# Side-chain replacements in a minibinder against molybdopterin-guanine dinucleotide biosynthesis protein A

The starting design was a helical minibinder of 70 residues, modelled against molybdopterin-guanine dinucleotide biosynthesis protein A from Actinomycetes.

Target sequence: MTDLAAVVLAGGSARRMSGVDKPMLPVGGRPLLHRALAAVAGADPVVVVGPVRDGITGVHWAREDPPGGGPVAAVAAGLRHVSASRVVLLAGDLAGVTPSTVERLAVALGDTDGALLTDDTGRRQWLIGVWRTASLRAALPAEPHGAALRRVLGHLEIVEVPAAPGECADVDTPQDLDRLV

Starting binder sequence: MSQYERNLQIVLDNLKDPNLSDDQYVELYQIFKTAVIGAKDAGVDEEPRIRELMMRSKPYLYDWLVRRQQ

A model of the two together, with the target as the first chain:
Amino acid sequence: MTDLAAVVLAGGSARRMSGVDKPMLPVGGRPLLHRALAAVAGADPVVVVGPVRDGITGVHWAREDPPGGGPVAAVAAGLRHVSASRVVLLAGDLAGVTPSTVERLAVALGDTDGALLTDDTGRRQWLIGVWRTASLRAALPAEPHGAALRRVLGHLEIVEVPAAPGECADVDTPQDLDRLV
Amino acid sequence: MSQYERNLQIVLDNLKDPNLSDDQYVELYQIFKTAVIGAKDAGVDEEPRIRELMMRSKPYLYDWLVRRQQ
């Protein structure tokens, strides 16, 4: 096993809009954040960037300063706790990621800068990926507040890995809603 | 009040805003779907209050999904 850490983003820009703590929403009796943590159980350390939540152990908690600086600032805050040669970047509110997801990405990474999932329209999932830590750290700007991951990391050598069904947050059709409700 | 009921109530309350952006609809739909699936998994999705919240939210989300396809 090569040296692998994880940075899980759970700061929740969505919380500001709706007031719902999306990483803590339960599916199958367990919060989404617990699923994300299960997917990265093989990583050491596991750094969760966001407010501390009850019932979560075995992780390092971090926050960007000031809070709410966006995903690049959150990644930068998490990376301060990482010395591993590779790092998982993962959103904390995904229902369908598994340890197999992370394993596929780690294999795909090879000698490149990063590997990330693409959805069924080919859209890159910037928070479902495995990265060479040195490449990621070198790409981060000195002032990360308000920056977008695509703009910061888009020039890196990236392997695209097609997502399996459910691994990404896809938007349904009206017919999907009819079947759901 | 269960967590599913609470979250579905929040979704419905936010869906009443006529000025929601597409990104805001995406967020509310994801919360709605997660809460509905969670309620189904817990065996409580047919409880009258939970069912009511799902059915009241559905027209807003359905109309948005139709508009999104255009």

Binder helix 1 lay against a target loop carrying Val20, Leu25 and Pro26. Helix 2 spanned the site, reaching target Met17, Lys22 and Leu25 as well as Val171, Asp172, Leu180 and Val181. Helix 3 followed the target's C-terminal segment around Pro174, Leu177 and Asp178.

Nothing was measured in the laboratory; all structures and outcomes were computed predictions. Each variant was made from the best design at that point, termed the parent, and all replacements were in the binder.

## Gln3Phe and Arg68Tyr

Combining Gln3Phe in helix 1 with Arg68Tyr in helix 3 lowered predicted affinity. Gln3 had rested against target Pro26, whereas Phe3 found no lasting partner. Tyr68 kept the arginine's contact with target Val171 and added Val27. Binder Tyr4, Asn7 and Ile10 also lost their contacts, suggesting that helix 1 had disengaged, although neither replacement could be singled out as the cause.

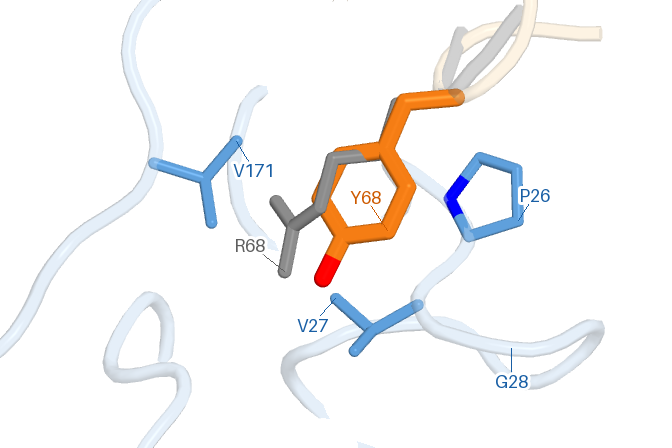
Arg68Tyr with the old binder superposed on the new pose, showing the old side chain in gray, the new one in orange and target Pro26, Val27, Gly28 and Val171 in blue. In every panel, a dashed line is a polar contact in that particular model; a bond that most other predictions lack is treated as absent in the text.

## Phe32Glu and Leu61Glu

The variant carrying Phe32Glu and Leu61Glu scored far below the parent. Phe32 in helix 2 had covered target Leu180 and Val181, and Leu61 in helix 3 had grazed Leu177. With both glutamates, the binder could not be placed reliably. Burying carboxylates against a nonpolar patch was probably costly, and the binder's own fold may also have suffered.

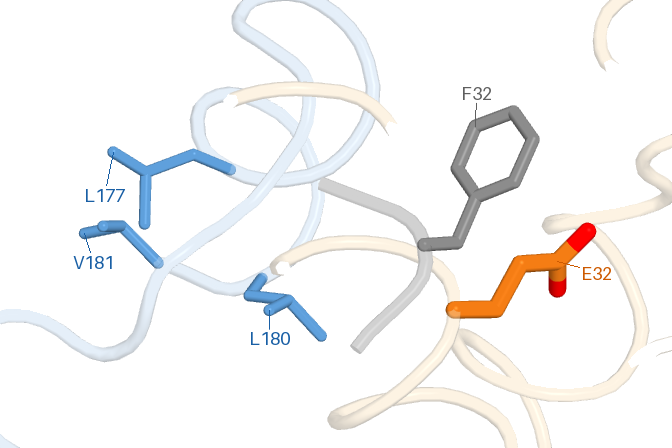
Phe32Glu beside target Leu177, Leu180 and Val181.

## Tyr62Arg

Tyr62Arg in helix 3 left predicted affinity about the same. The tyrosine had contacted target Pro174, Leu177 and Asp178; arginine preserved the first two contacts and formed a salt bridge with Asp178. Exposed charge pairs often repay little more than the cost of shedding water, which may explain the even trade. The starting design remained the parent.

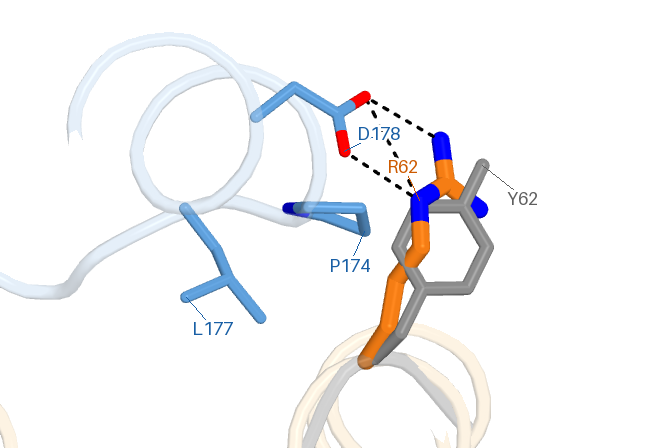
Tyr62Arg with target Pro174, Leu177 and Asp178.

## Thr34Ile and Tyr62Arg

Predicted affinity rose when Thr34Ile accompanied Tyr62Arg, and this variant became the parent. In helix 2, Ile34 kept the threonine's contact with target Leu25 and extended to Val27, while Arg62 again paired with Asp178. Binder Val36 gained a contact with target Val181, and binder Asp41 lost its hydrogen bond to the Gly28 backbone. Since Tyr62Arg alone had been neutral, the gain probably came from matching a nonpolar side chain to a nonpolar loop at position 34, though a joint effect remained possible.

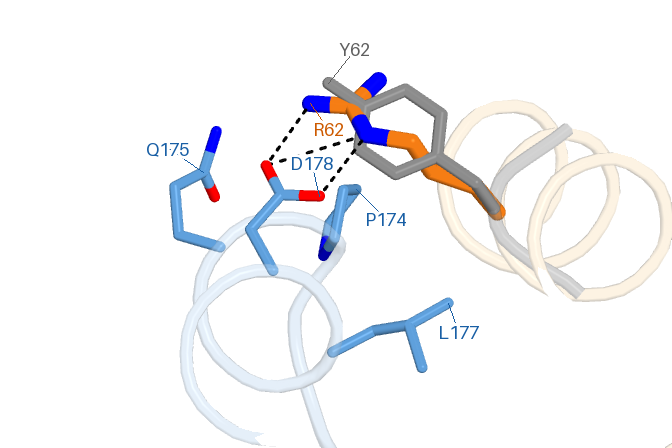
Tyr62Arg with target Pro174, Gln175, Leu177 and Asp178.

## Phe32Arg

With Phe32Arg, predicted affinity fell sharply. The parent's phenyl ring had lain against target Val181, and the arginine variant yielded no dependable binding arrangement. Both variants that put a charge here had thus fared badly, consistent with a need for a hydrophobic residue, and this one isolated the position.

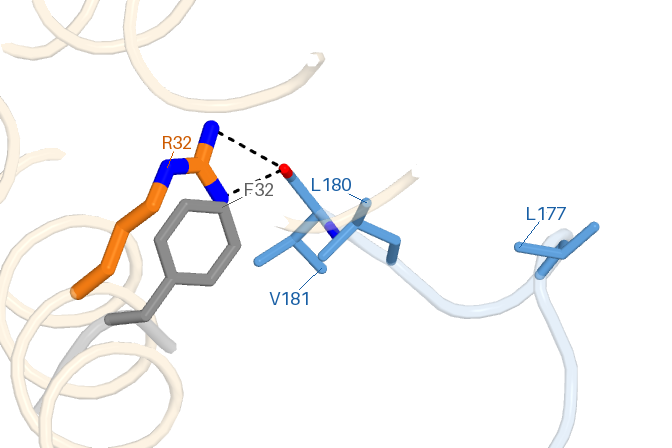
Phe32Arg near target Leu177, Leu180 and Val181.

## Ile31Leu

Ile31Leu in helix 2 scored below the parent. Isoleucine had bridged target Val20 and Leu25, but leucine reached only Val20, which binder Ile10 no longer touched. Added contacts from binder Phe32 to target Leu177 and Leu180 did not compensate. Because the two isomers have similar size and polarity, the result pointed to side-chain shape.

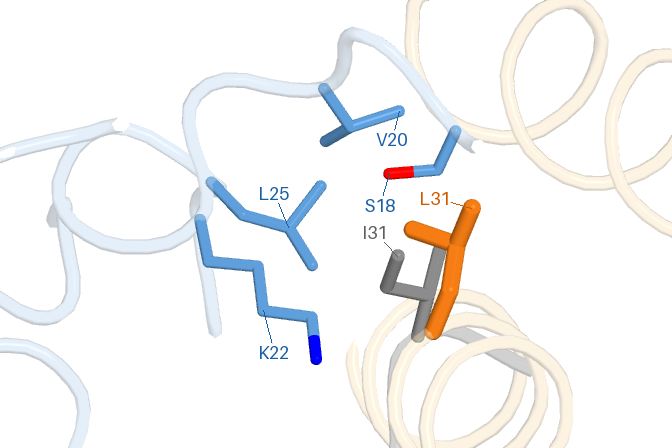
Ile31Leu among target Ser18, Val20, Lys22 and Leu25.

## Val36Ile

Val36Ile in helix 2 made no appreciable difference to predicted affinity and was not kept. Valine had touched target Leu180 and Val181, isoleucine only Leu180. Binder Lys40 stopped leaning on Leu180, while binder Asp41 regained its hydrogen bond to target Gly28. The extra carbon appeared to offer no net benefit.

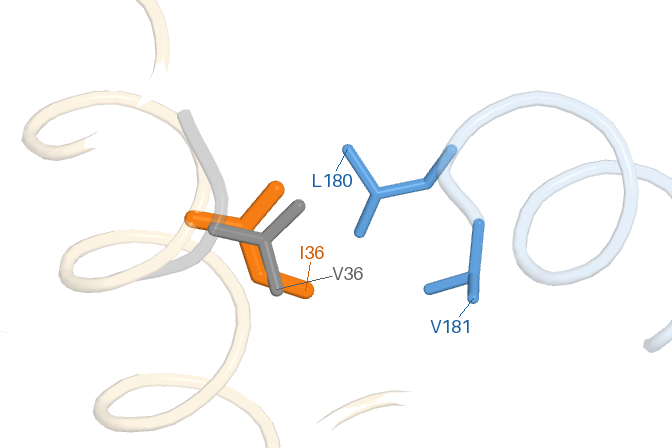
Val36Ile next to target Leu180 and Val181.

## Asp41Asn

The Asp41Asn variant scored about level with the parent, which was retained. This helix 2 aspartate had only brushed target Gly28, and asparagine made no persistent contact. Charge seemed to matter little at this edge of the interface.

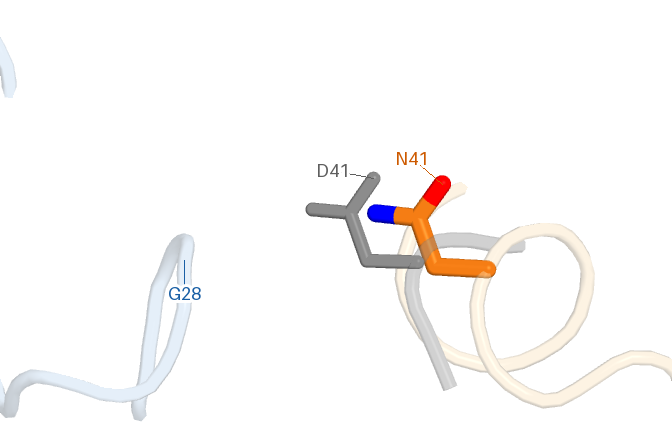
Asp41Asn and target Gly28.

## Ile31Tyr and Met55Leu

Predicted affinity was much lower with Ile31Tyr and Met55Leu. Tyr31 kept the contacts with target Val20 and Leu25 and added Met17 and Lys22, while position 55 in helix 3 stayed at the fringe of Val181. The contacts did not explain the loss. Crowding by the tyrosine or disturbed packing within the binder was possible, but the replacements were not tested separately.

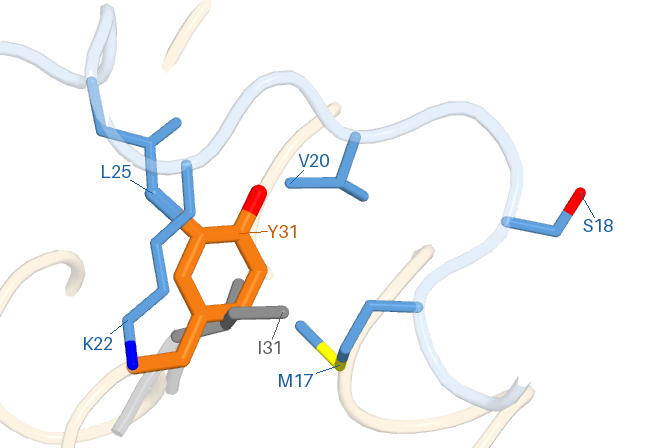
Ile31Tyr with target Met17, Ser18, Val20, Lys22 and Leu25.

## Glu27Gln

After Glu27Gln in helix 2, predicted affinity was essentially unchanged, and the parent stood. Glutamine stayed against target Met17 but lacked the glutamate's hydrogen bond to Ser18. Binder Asn14 gained contact with Ser18, and binder Arg68 came near the similarly charged target Arg123. Neither the charge nor the hydrogen bond of Glu27 appeared essential.

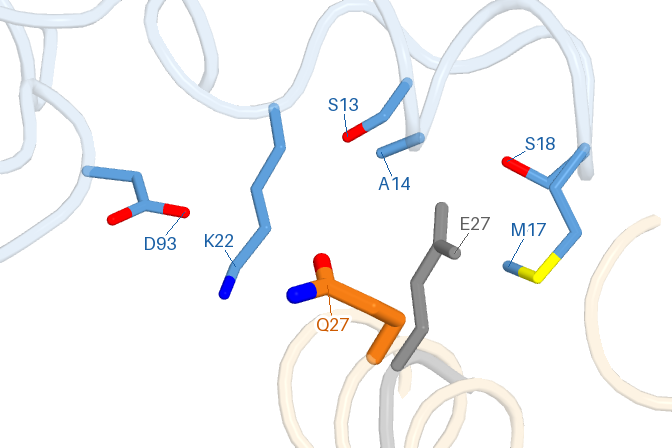
Glu27Gln with target residues including Ala14, Met17, Ser18 and Lys22.

## Lys33Pro

Lys33Pro caused a large fall in predicted affinity. Lysine had formed a salt bridge with target Asp172 and rested on Leu180; with proline, the binder's placement became uncertain. Proline lacks the backbone amide hydrogen that a helix needs, so distortion of helix 2 may have mattered more than the lost contacts.

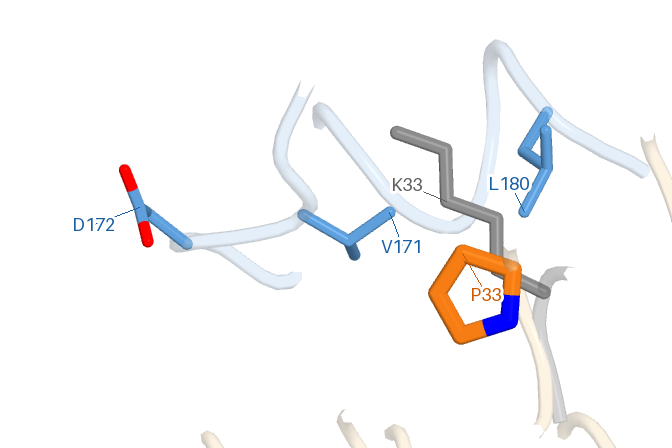
Lys33Pro near target Val171, Asp172 and Leu180.

## Tyr29Met

Tyr29Met in helix 2 scored above the parent and was carried forward. Tyrosine had touched and hydrogen-bonded to target Asp172, whereas methionine settled against Val171. Binder Phe32 gained contacts with target Leu177 and Leu180, and binder Ile31 with Lys22, although the salt bridge from binder Lys33 to Asp172 disappeared. A flexible, nonpolar side chain may have seated the helix well enough to outweigh the lost polar interactions.

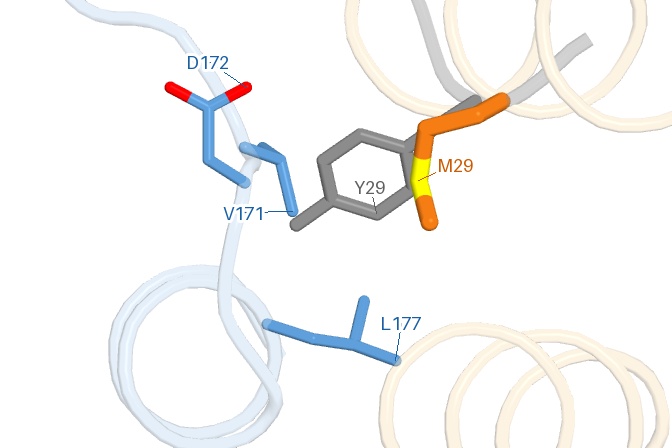
Tyr29Met with target Val171, Asp172 and Leu177.

## Leu65Tyr

Predicted affinity fell steeply with Leu65Tyr in helix 3. Leucine had fitted against target Asp172, Thr173, Pro174 and Leu177. Tyrosine added hydrogen bonds to the backbone of Val171 and Thr173 but gave up Leu177, and binder Asn14 and Gln24 lost touch with target Met17. The larger ring probably shifted the binder at the expense of hydrophobic contact.

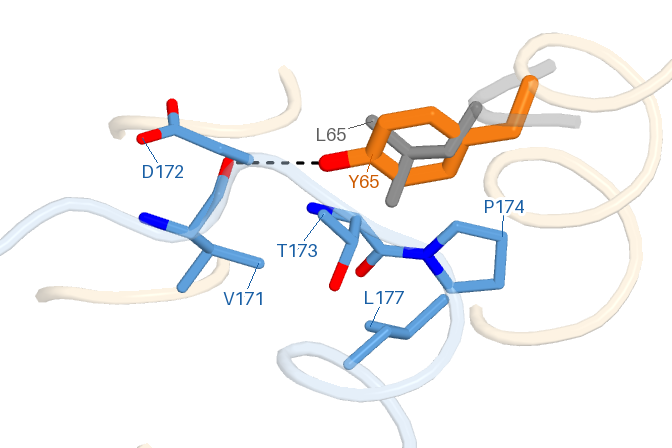
Leu65Tyr alongside target Val171, Asp172, Thr173, Pro174 and Leu177.

## Gln24Met and Lys58Tyr

Together, Gln24Met and Lys58Tyr gave lower predicted affinity. Position 24 in helix 2 contacted target Met17 before and after. In helix 3, Tyr58 still met target Leu177 and Val181, but a hydrogen bond replaced the lysine's salt bridge to Asp178. Binder Asn14 and Leu28 also parted from Met17, and Val36 from Val181. The lost charge pair may have contributed, but either replacement could have been responsible.

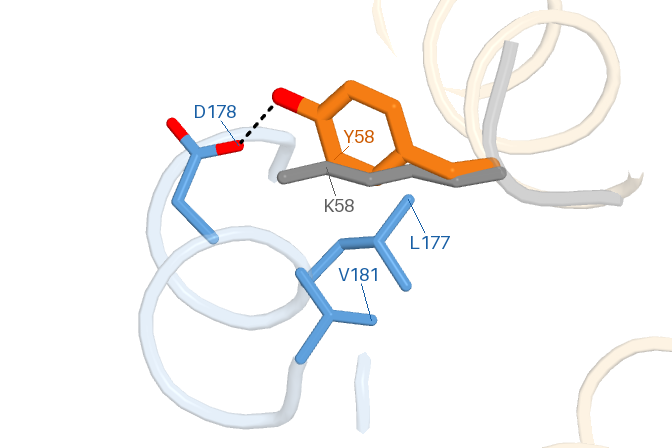
Lys58Tyr with target Leu177, Asp178 and Val181.

## Ala35Ile

Predicted affinity was higher with Ala35Ile in helix 2, making this variant the parent. Alanine had made no consistent contact, whereas isoleucine reached target Leu25. Binder Glu27 exchanged its hydrogen bond to target Ser18 for a salt bridge with Lys22, and binder Asn14 and Leu28 left Met17. Fuller burial of Leu25 was a plausible source of the gain.

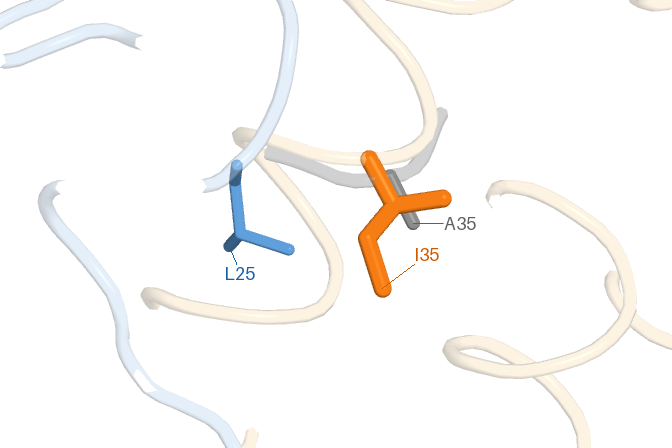
Ala35Ile beside target Leu25.

## Met29Trp and Leu65Glu

The combination of Met29Trp and Leu65Glu scored far below the parent. Trp29 retained the methionine's contact with target Leu177 but lost Val171. Glu65 only skimmed Gln175 and Leu177, abandoning the leucine's seat along Asp172 to Pro174. Binder Lys33 also lost its hydrogen bond to the target Ala169 backbone and its salt bridge with Asp170. Added bulk, a carboxylate near an acidic stretch, or both could have accounted for the fall.

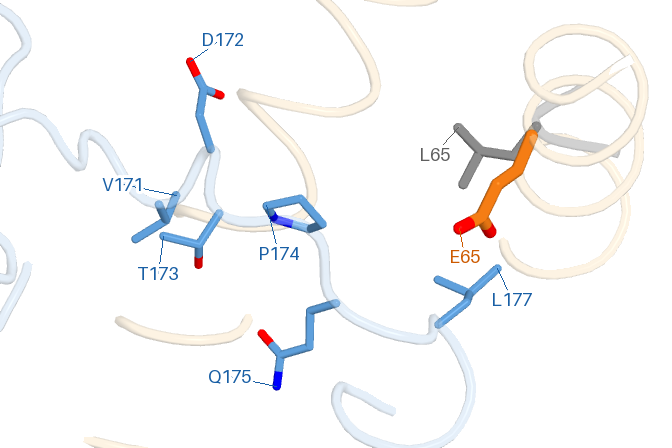
Leu65Glu with target Val171 through Gln175 and Leu177.

## The design carrying Tyr29Met, Thr34Ile, Ala35Ile and Tyr62Arg

The best design overall carried these four replacements. Its predicted affinity was far higher than that of the starting design, and its interface was modelled with confidence.

Final binder sequence: MSQYERNLQIVLDNLKDPNLSDDQYVELMQIFKIIVIGAKDAGVDEEPRIRELMMRSKPYLRDWLVRRQQ

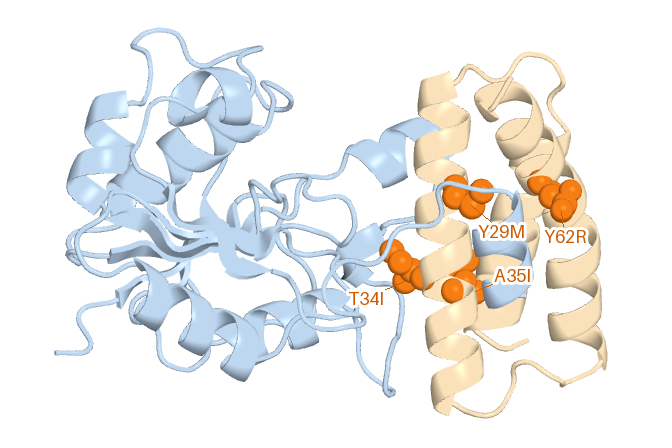
The final complex, with the target in pale blue, the binder in pale orange and side chains that differ from the start as orange spheres.

The predictions favored a continuous helix 2 presenting nonpolar side chains to two target patches. At the first, binder Ile31, Ile34 and Ile35 together covered target Val20, Lys22, Leu25 and Leu32, with isoleucine preferred even to leucine at position 31. At the second, flexible Met29 and aromatic Phe32, joined by aliphatic Leu65 from helix 3, covered target Val171, Pro174, Leu177, Leu180 and Val181. Binder Lys33, Lys58 and Arg62 complemented target Asp170 and Asp178, although the Arg62 salt bridge brought no evident gain alone. Binder positions 27, 36 and 41 tolerated conservative replacements.

The predictions argued against charge at binder position 32, proline at 33 and tyrosine at 65. Less certainly, because they came from paired replacements, they also disfavored large aromatics at 29 and 31, glutamate at 65 and loss of Lys58. Overall, predicted affinity for this target responded more to well-fitted hydrophobic side chains than to additional hydrogen bonds.